The target, a TonB C-terminal domain-containing protein from Sphingobacteriaceae: MRWFAIIILIFFSSTTFAQEKPVQDSSIVREVDKVPQFVGGLGGWQRFLANTINIDRAILEMDSAQYAEFGLRQTAVMEFTVCEDGEVCDVEILNKSKISPAFAKEALRVMKRSPKWIPAIKGDKTVRTRFRQPITAVLDGS

The starting design, a 65-residue minibinder: DEIDEIIREAEEIVDLLENNEEVFETVNLSDDDDDENRPAVKPRERGGRKYFILILPLQFLPDDQ

Modelled complex:
Amino acid sequence: MRWFAIIILIFFSSTTFAQEKPVQDSSIVREVDKVPQFVGGLGGWQRFLANTINIDRAILEMDSAQYAEFGLRQTAVMEFTVCEDGEVCDVEILNKSKISPAFAKEALRVMKRSPKWIPAIKGDKTVRTRFRQPITAVLDGS
Amino acid sequence: DEIDEIIREAEEIVDLLENNEEVFETVNLSDDDDDENRPAVKPRERGGRKYFILILPLQFLPDDQ
């Protein structure tokens, strides 16, 4: 038997095209000349949150085991960025493991529906800023 | 740690709710600053059950993560 060594040294480097969609890793700016502003101010922001959140879905989806686990009071510690265009982006829940999945889903939905903010300004540029918004649902047991 | 602070703040708001002796009429007169960064308490009711939505103060985070 003769050895047939067909060495196909075809090197396809099609993976050299690193398609980086570099969404700018814009840093969060901590010191700004003008803070972001919501239409209607902080009162407007609070009204938006309170009027948009539908806790009924979170309550209706909890069974008795979840009720025993998460209790009568849940706080979603939301964190989000006001981006350069005023959109709410990069929404996170810092304590997601401590709240029901239904409440987490609802809190994320509400944040994603935020109207545009007036973004922060440093110098003559709009900049990204980070906020924390705790939201608590308290169930009355009676 | 941050969770502990949030729980503490939520408990303060719950205490205010449980001590509803402060719920008087009042303040038709507004020397109020509605845009103060204060907790908002929104009572809700569904199916004979009551609950509250507390919008705790918004925090600008100059502190890093």

Nothing here was measured; every structure and every effect on binding was predicted.

The site centred on the target's strand running from Arg130 to Leu139. Binder residues 50 to 61 paired with it through backbone hydrogen bonds, while Tyr51, Ile53, Ile55 and Leu58 covered the largely hydrophobic surface alongside. The binder's first helix lay across target Thr75, Val77 and Pro134. This binder served as the initial working design.

In trial 1, the L54H+L58W variant was predicted to bind far worse. Binder Leu54 had rested on target Thr136 and Val138, and Leu58 among target Leu42, Trp45, Phe80 and Phe131. No reliable bound arrangement emerged, perhaps because histidine was too polar or tryptophan too bulky.

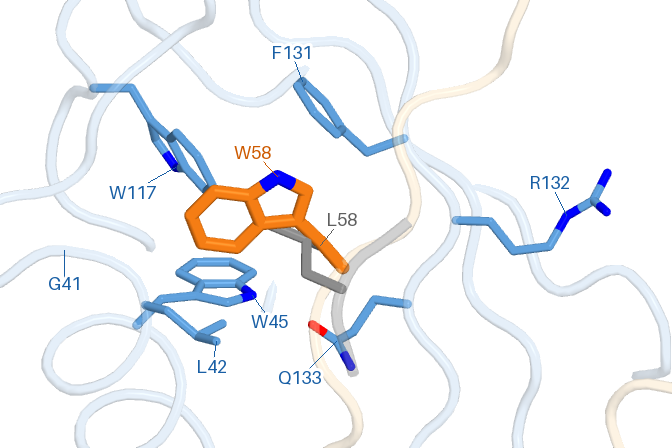
L58W beside target Leu42, Trp45 and Phe131, with the old side chain gray, the new one orange and target residues blue. These views use one predicted model apiece and draw its polar contacts as dashes; the discussion ignores those that don't recur across predictions.

Given N28D+K50L+L61E in trial 2, the model expected essentially unaltered binding, and the changes were not kept. Binder positions 50 and 61 lost side-chain packing but retained backbone bonds to target Asp140 and Arg130, which may explain their tolerance. Position 28 made no lasting contact.

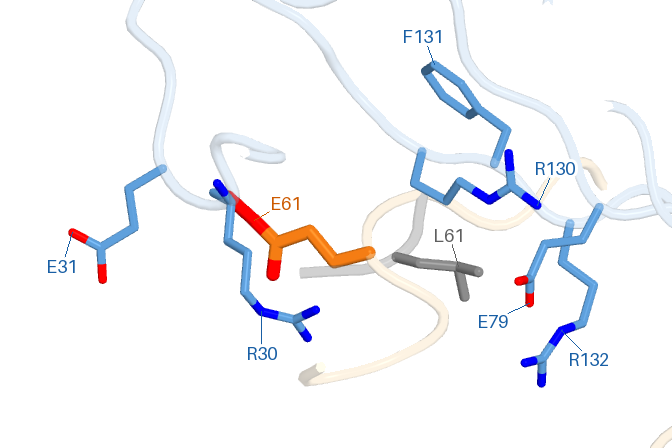
L61E near target Arg30, Glu79 and Arg130.

Judged against the working design, I53N+L54Q+L61W in trial 3 greatly diminished predicted binding. The binder could no longer be placed with confidence. Its Ile53 had met target Ile53 and Ile55, and its Leu54 target Val138, so polar amides plausibly suited these surfaces poorly, although Trp61 may have contributed.

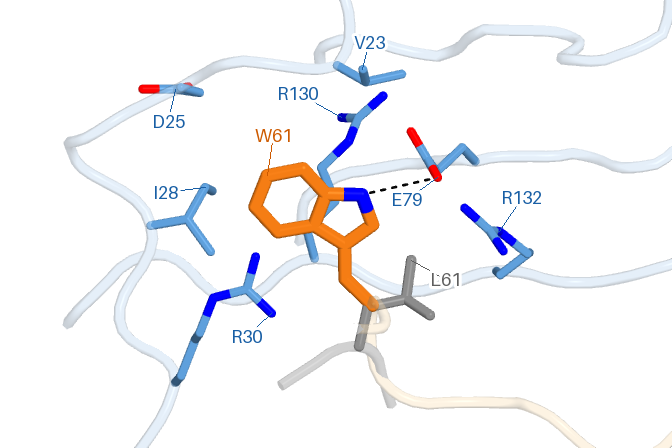
L61W near target Ile28, Arg30 and Arg130.

In trial 4, D34T+L56F+F60V appeared neutral in the model and was set aside. Binder Phe56 preserved leucine's contacts with target Gln133 and Pro134. Val60 only grazed target Phe131, where phenylalanine had covered a broad patch, suggesting that this ring was dispensable or its loss offset.

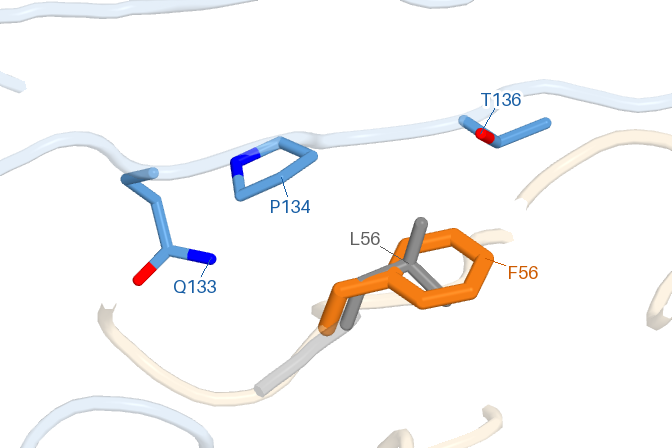
L56F beside target Gln133, Pro134 and Thr136.

The K50H+L56W variant of trial 5 was predicted to bind worse. Binder His50 still held target Asp140, while Trp56 added packing against target Ile135 and a hydrogen bond to Thr136. These contacts did not explain the decline.

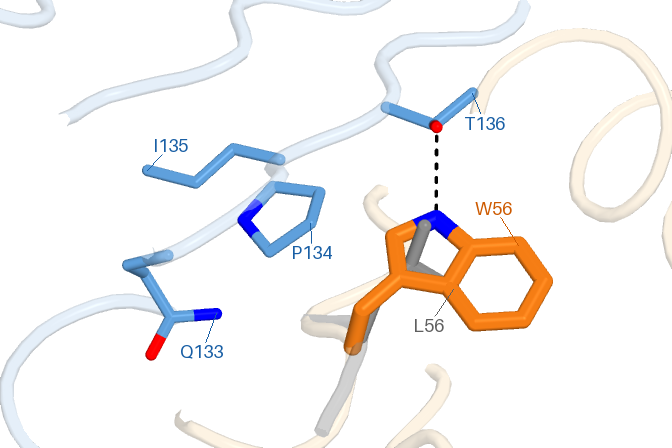
L56W beside target Pro134, Ile135 and Thr136.

Given P62S+D64S in trial 6, expected binding was about the same, and the working design stood. In the binder's tail, position 62 only brushed target Arg30 and position 64 had no stable partner, before or after, so presumably little was at stake.

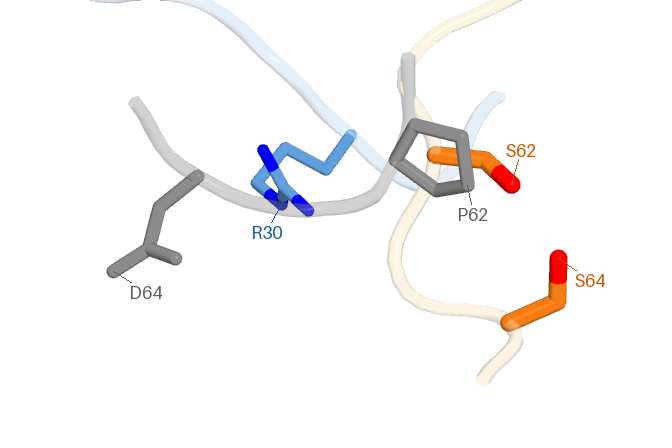
P62S+D64S with target Arg30.

Compared with the working design, I6M+E11V+I55R in trial 7 gave far weaker predicted binding. No dependable complex was found. Binder Ile55 had nestled against target Leu49 and Ile135, where burying a charge would probably be costly, though replacing Ile6 might also have disturbed the helix's seat on target Val77.

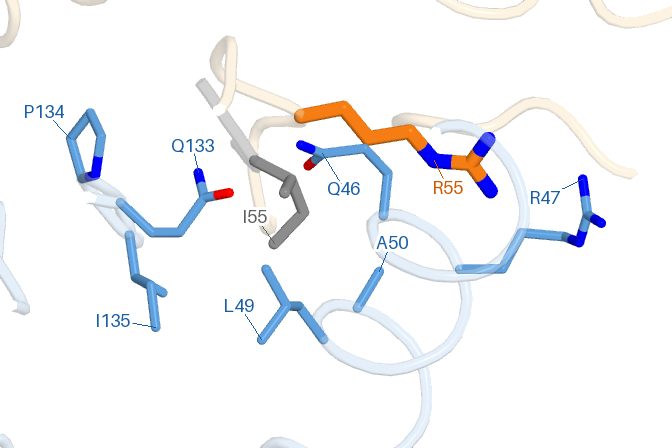
I55R among target Gln46, Leu49 and Ile135.

In trial 8, E2K+A10E appeared to compromise modelled binding. Binder Lys2 forfeited the salt bridge to target Arg132. Glu10 gained a hydrogen bond to target Thr136 but pressed a charge against Thr75 and Pro134. Either change could have been responsible.

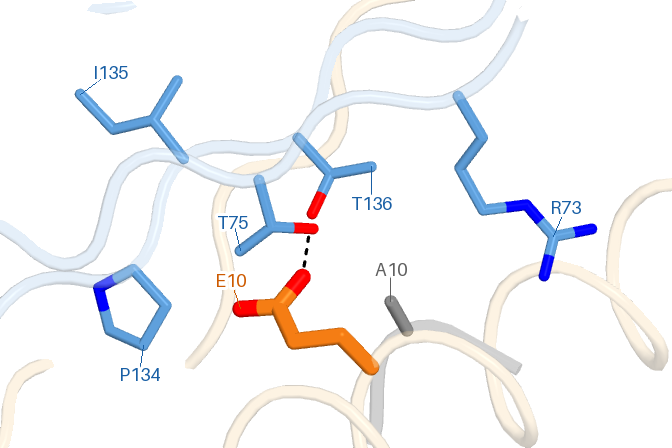
A10E beside target Thr75, Pro134 and Thr136.

The K50L+L58P+F60P variant of trial 9 was predicted to bind worse. Binder position 58 lost target Phe80 and Gln133, position 60 lost most of its packing, and Leu56 lost its backbone bond to target Pro134. Proline restricts backbone geometry and may have strained the pairing.

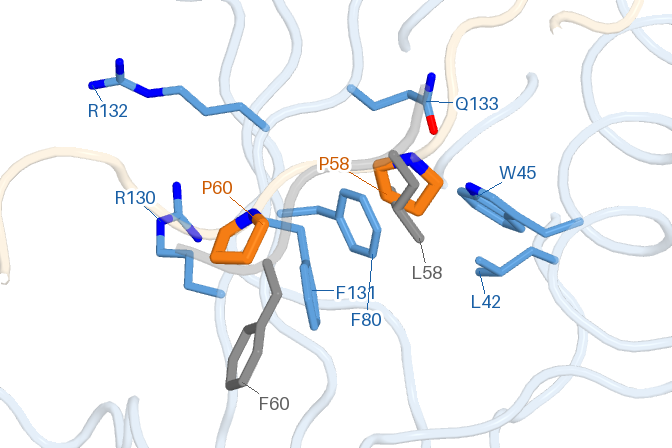
L58P+F60P near target Trp45, Phe80 and Phe131.

Given R46I+L58P+P62S in trial 10, the model expected similar binding, and nothing was carried forward. Binder Pro58 again lost target Phe80. Ile46 traded a salt bridge with target Asp56 for hydrophobic contact with Ile59 and Leu60, possibly compensating.

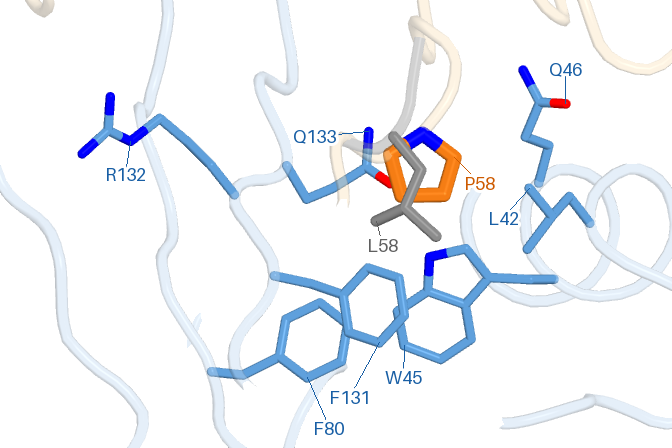
L58P near target Leu42, Trp45 and Gln46.

Judged against the working design, E11D+P43A+R44H in trial 11 conferred improved predicted binding. On the binder's helix, Glu11 had scarcely reached target Arg73, whereas the shorter Asp11 formed a salt bridge and a backbone hydrogen bond with it. On the first strand, His44 settled against target Ile55, while Ala43 made no lasting contact. Both new interactions plausibly helped, but neither was tested alone. All three changes entered the working design.

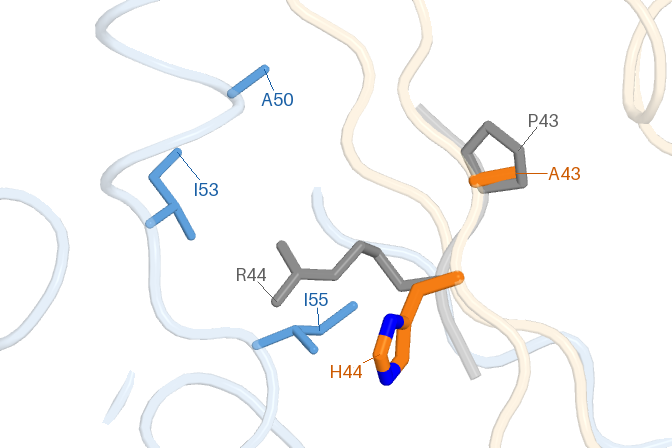
R44H+P43A near target Ala50, Ile53 and Ile55.

In trial 12, F60P+L61E appeared to boost modelled binding. Binder Pro60 gave up packing on target Thr129 and Phe131, but Glu61 formed salt bridges with target Arg30 and Arg130 and kept its backbone bond. The two arginines may have outweighed repulsion from target Glu79. L61E had formed neither bridge in trial 2, so its value probably depended on context, perhaps on proline shaping the loop. Both changes joined the working design.

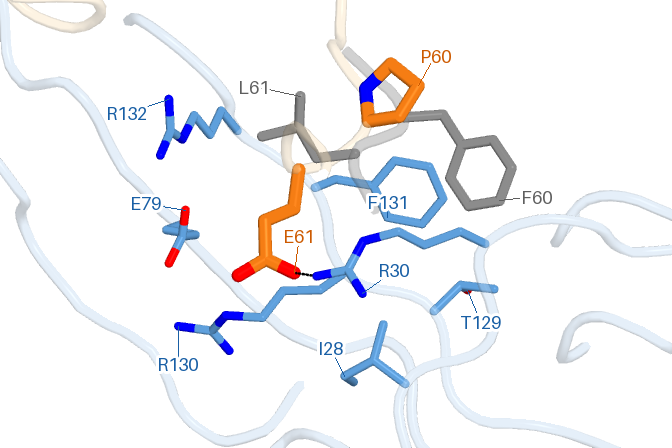
L61E+F60P near target Arg30, Glu79, Arg130 and Phe131.

The Y51V+F52Y variant of trial 13 was predicted to bind far worse. Binder Val51 still touched target Ile55, Leu60 and Leu139, and Tyr52 still paired with target Val138, so local contacts did not explain the drop. Valine may have filled the space less well; farther away, binder Leu29 and Ser30 released target Arg47.

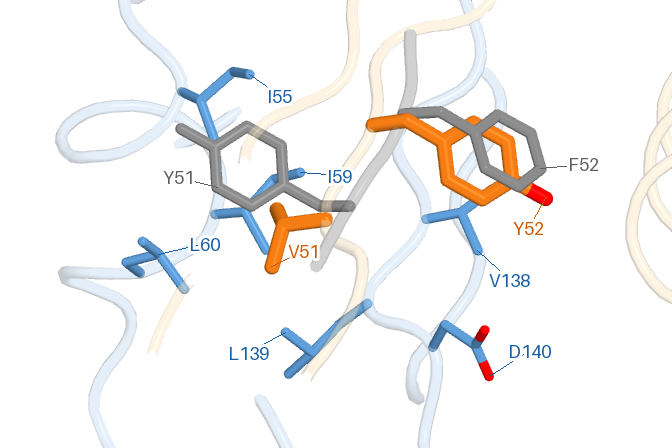
Y51V+F52Y beside target Ile55, Leu60, Val138 and Leu139.

Given I3E+L58P in trial 14, the model expected diminished binding. Binder Glu3 lost isoleucine's contact with target Val77, and Pro58 met target Leu42 and Trp45 instead of Phe80 and Phe131. Poorer hydrophobic coverage at either site was a plausible cause.

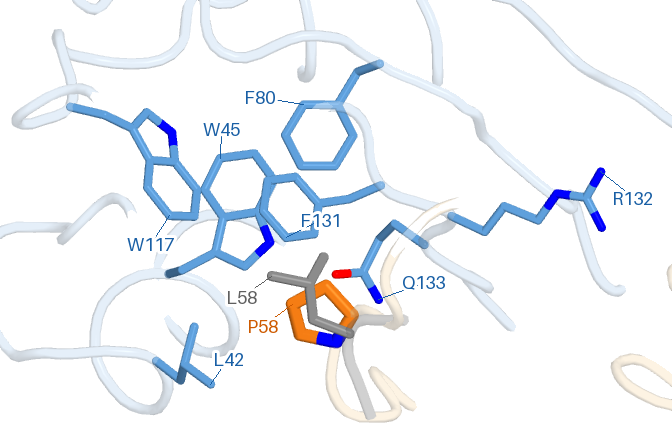
L58P among target Leu42, Trp45, Phe80 and Phe131.

Relative to the working design, D34W+E36Y in trial 15 weakened predicted binding. Binder Asp34 had made backbone bonds with target Gly40, Leu42 and Gly43. Trp34 instead leaned on target Gly43 and Arg47, and Tyr36 stayed peripheral. Aromatic packing was apparently a poor substitute for the acidic loop's hydrogen bonds.

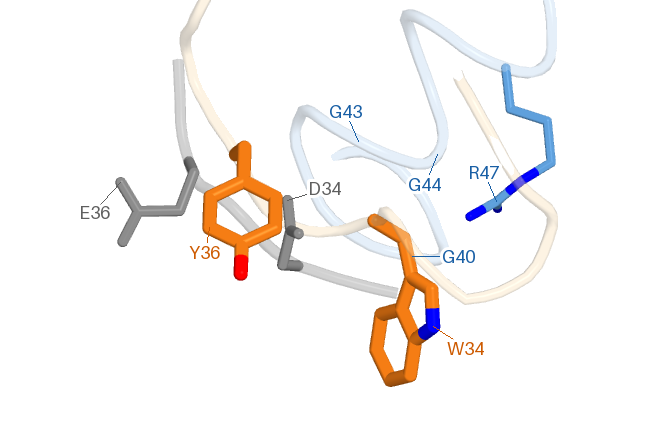
D34W+E36Y near target Gly40, Gly43 and Arg47, with the old binder laid onto the new pose.

In trial 16, R8A+L29P+R46H appeared to compromise modelled binding severely. Binder Pro29 lost target Gln46, His46 lost the salt bridge to target Asp56, and position 8 stayed out of contact. Losing that bridge had been tolerated in trial 10, but histidine, unlike isoleucine, added no packing in return. The loop proline may have shared the blame.

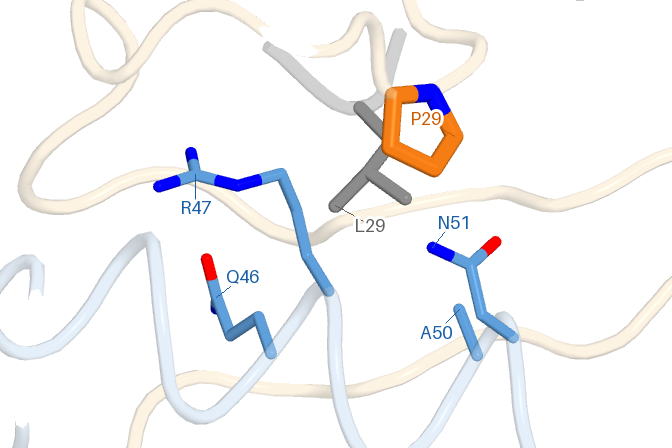
L29P beside target Gln46 and Arg47.

The L29P+F52Y+L58P variant of trial 17 was predicted to bind worse. Binder Tyr52 kept its contacts, but Pro58 rested only on target Trp45, and binder residues 29, 30 and 32 let go of target Arg47. The prolines seemed the likelier causes.

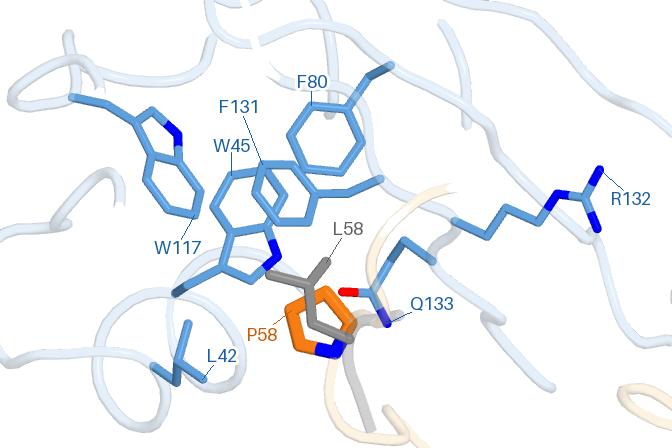
L58P near target Trp45, Phe80 and Phe131.

Given D33N+N37V in trial 18, expected binding fell. Binder Val37 still lay against target Leu42, but uncharged Asn33 lost the salt bridge to target Arg47, and neighbouring backbone bonds also went. The charge may have anchored this loop.

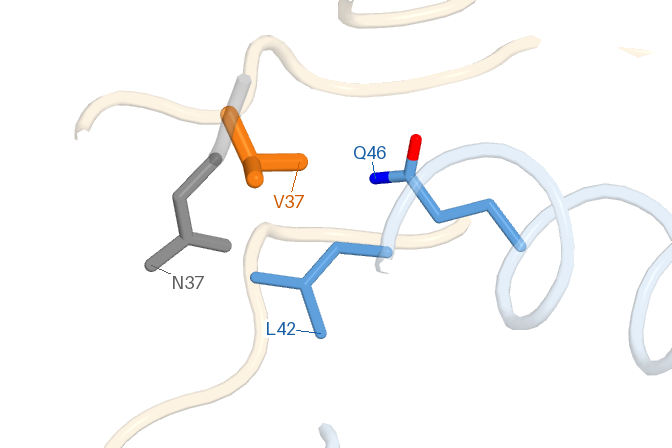
N37V beside target Leu42 and Gln46.

Judged against the working design, I7L+L29F+Q59Y in trial 19 diminished predicted binding. Binder Leu7 exchanged target Asn95 for Val77, and Tyr59 added contact with target Pro134, but Phe29 left target Gln46 and Arg47. That loss may have outweighed the new packing.

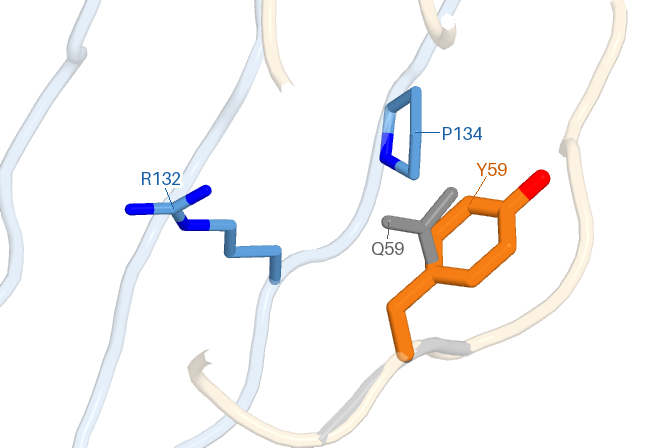
Q59Y beside target Arg132 and Pro134.

The best design came from trial 12, carried E11D+P43A+R44H+F60P+L61E, and was predicted to bind far better than the start: DEIDEIIREADEIVDLLENNEEVFETVNLSDDDDDENRPAVKAHERGGRKYFILILPLQPEPDDQ

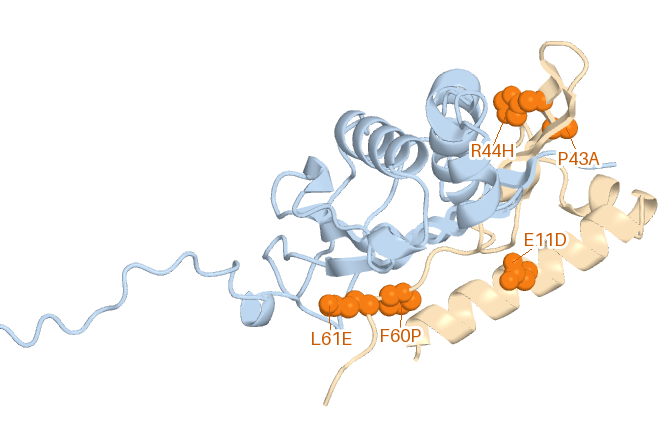
The final complex, with the target pale blue, the binder pale orange and side chains differing from the start as orange spheres.

Overall, the predictions favored a binder that paired its backbone with target residues 130 to 140 and supported that pairing with well-fitted, largely hydrophobic side chains: binder Tyr51, Ile53, Leu54, Ile55 and Leu58, plus Ile3 and Ile6 on the helix. Around this core they favored acidic binder residues facing target arginines: Glu2 at Arg132, Asp11 at Arg73, Asp33 at Arg47, and Glu61 at Arg30 and Arg130. Binder Leu29 and Asp34 seemed worth preserving, whereas position 60 did not need an aromatic ring.

The predictions disfavored variants with polar or charged residues at binder positions 53 to 55, valine at 51, tryptophan at 34, 56 or 58, and proline at 29 or, usually, 58. Since every trial combined changes, these preferences for individual positions remained inferences.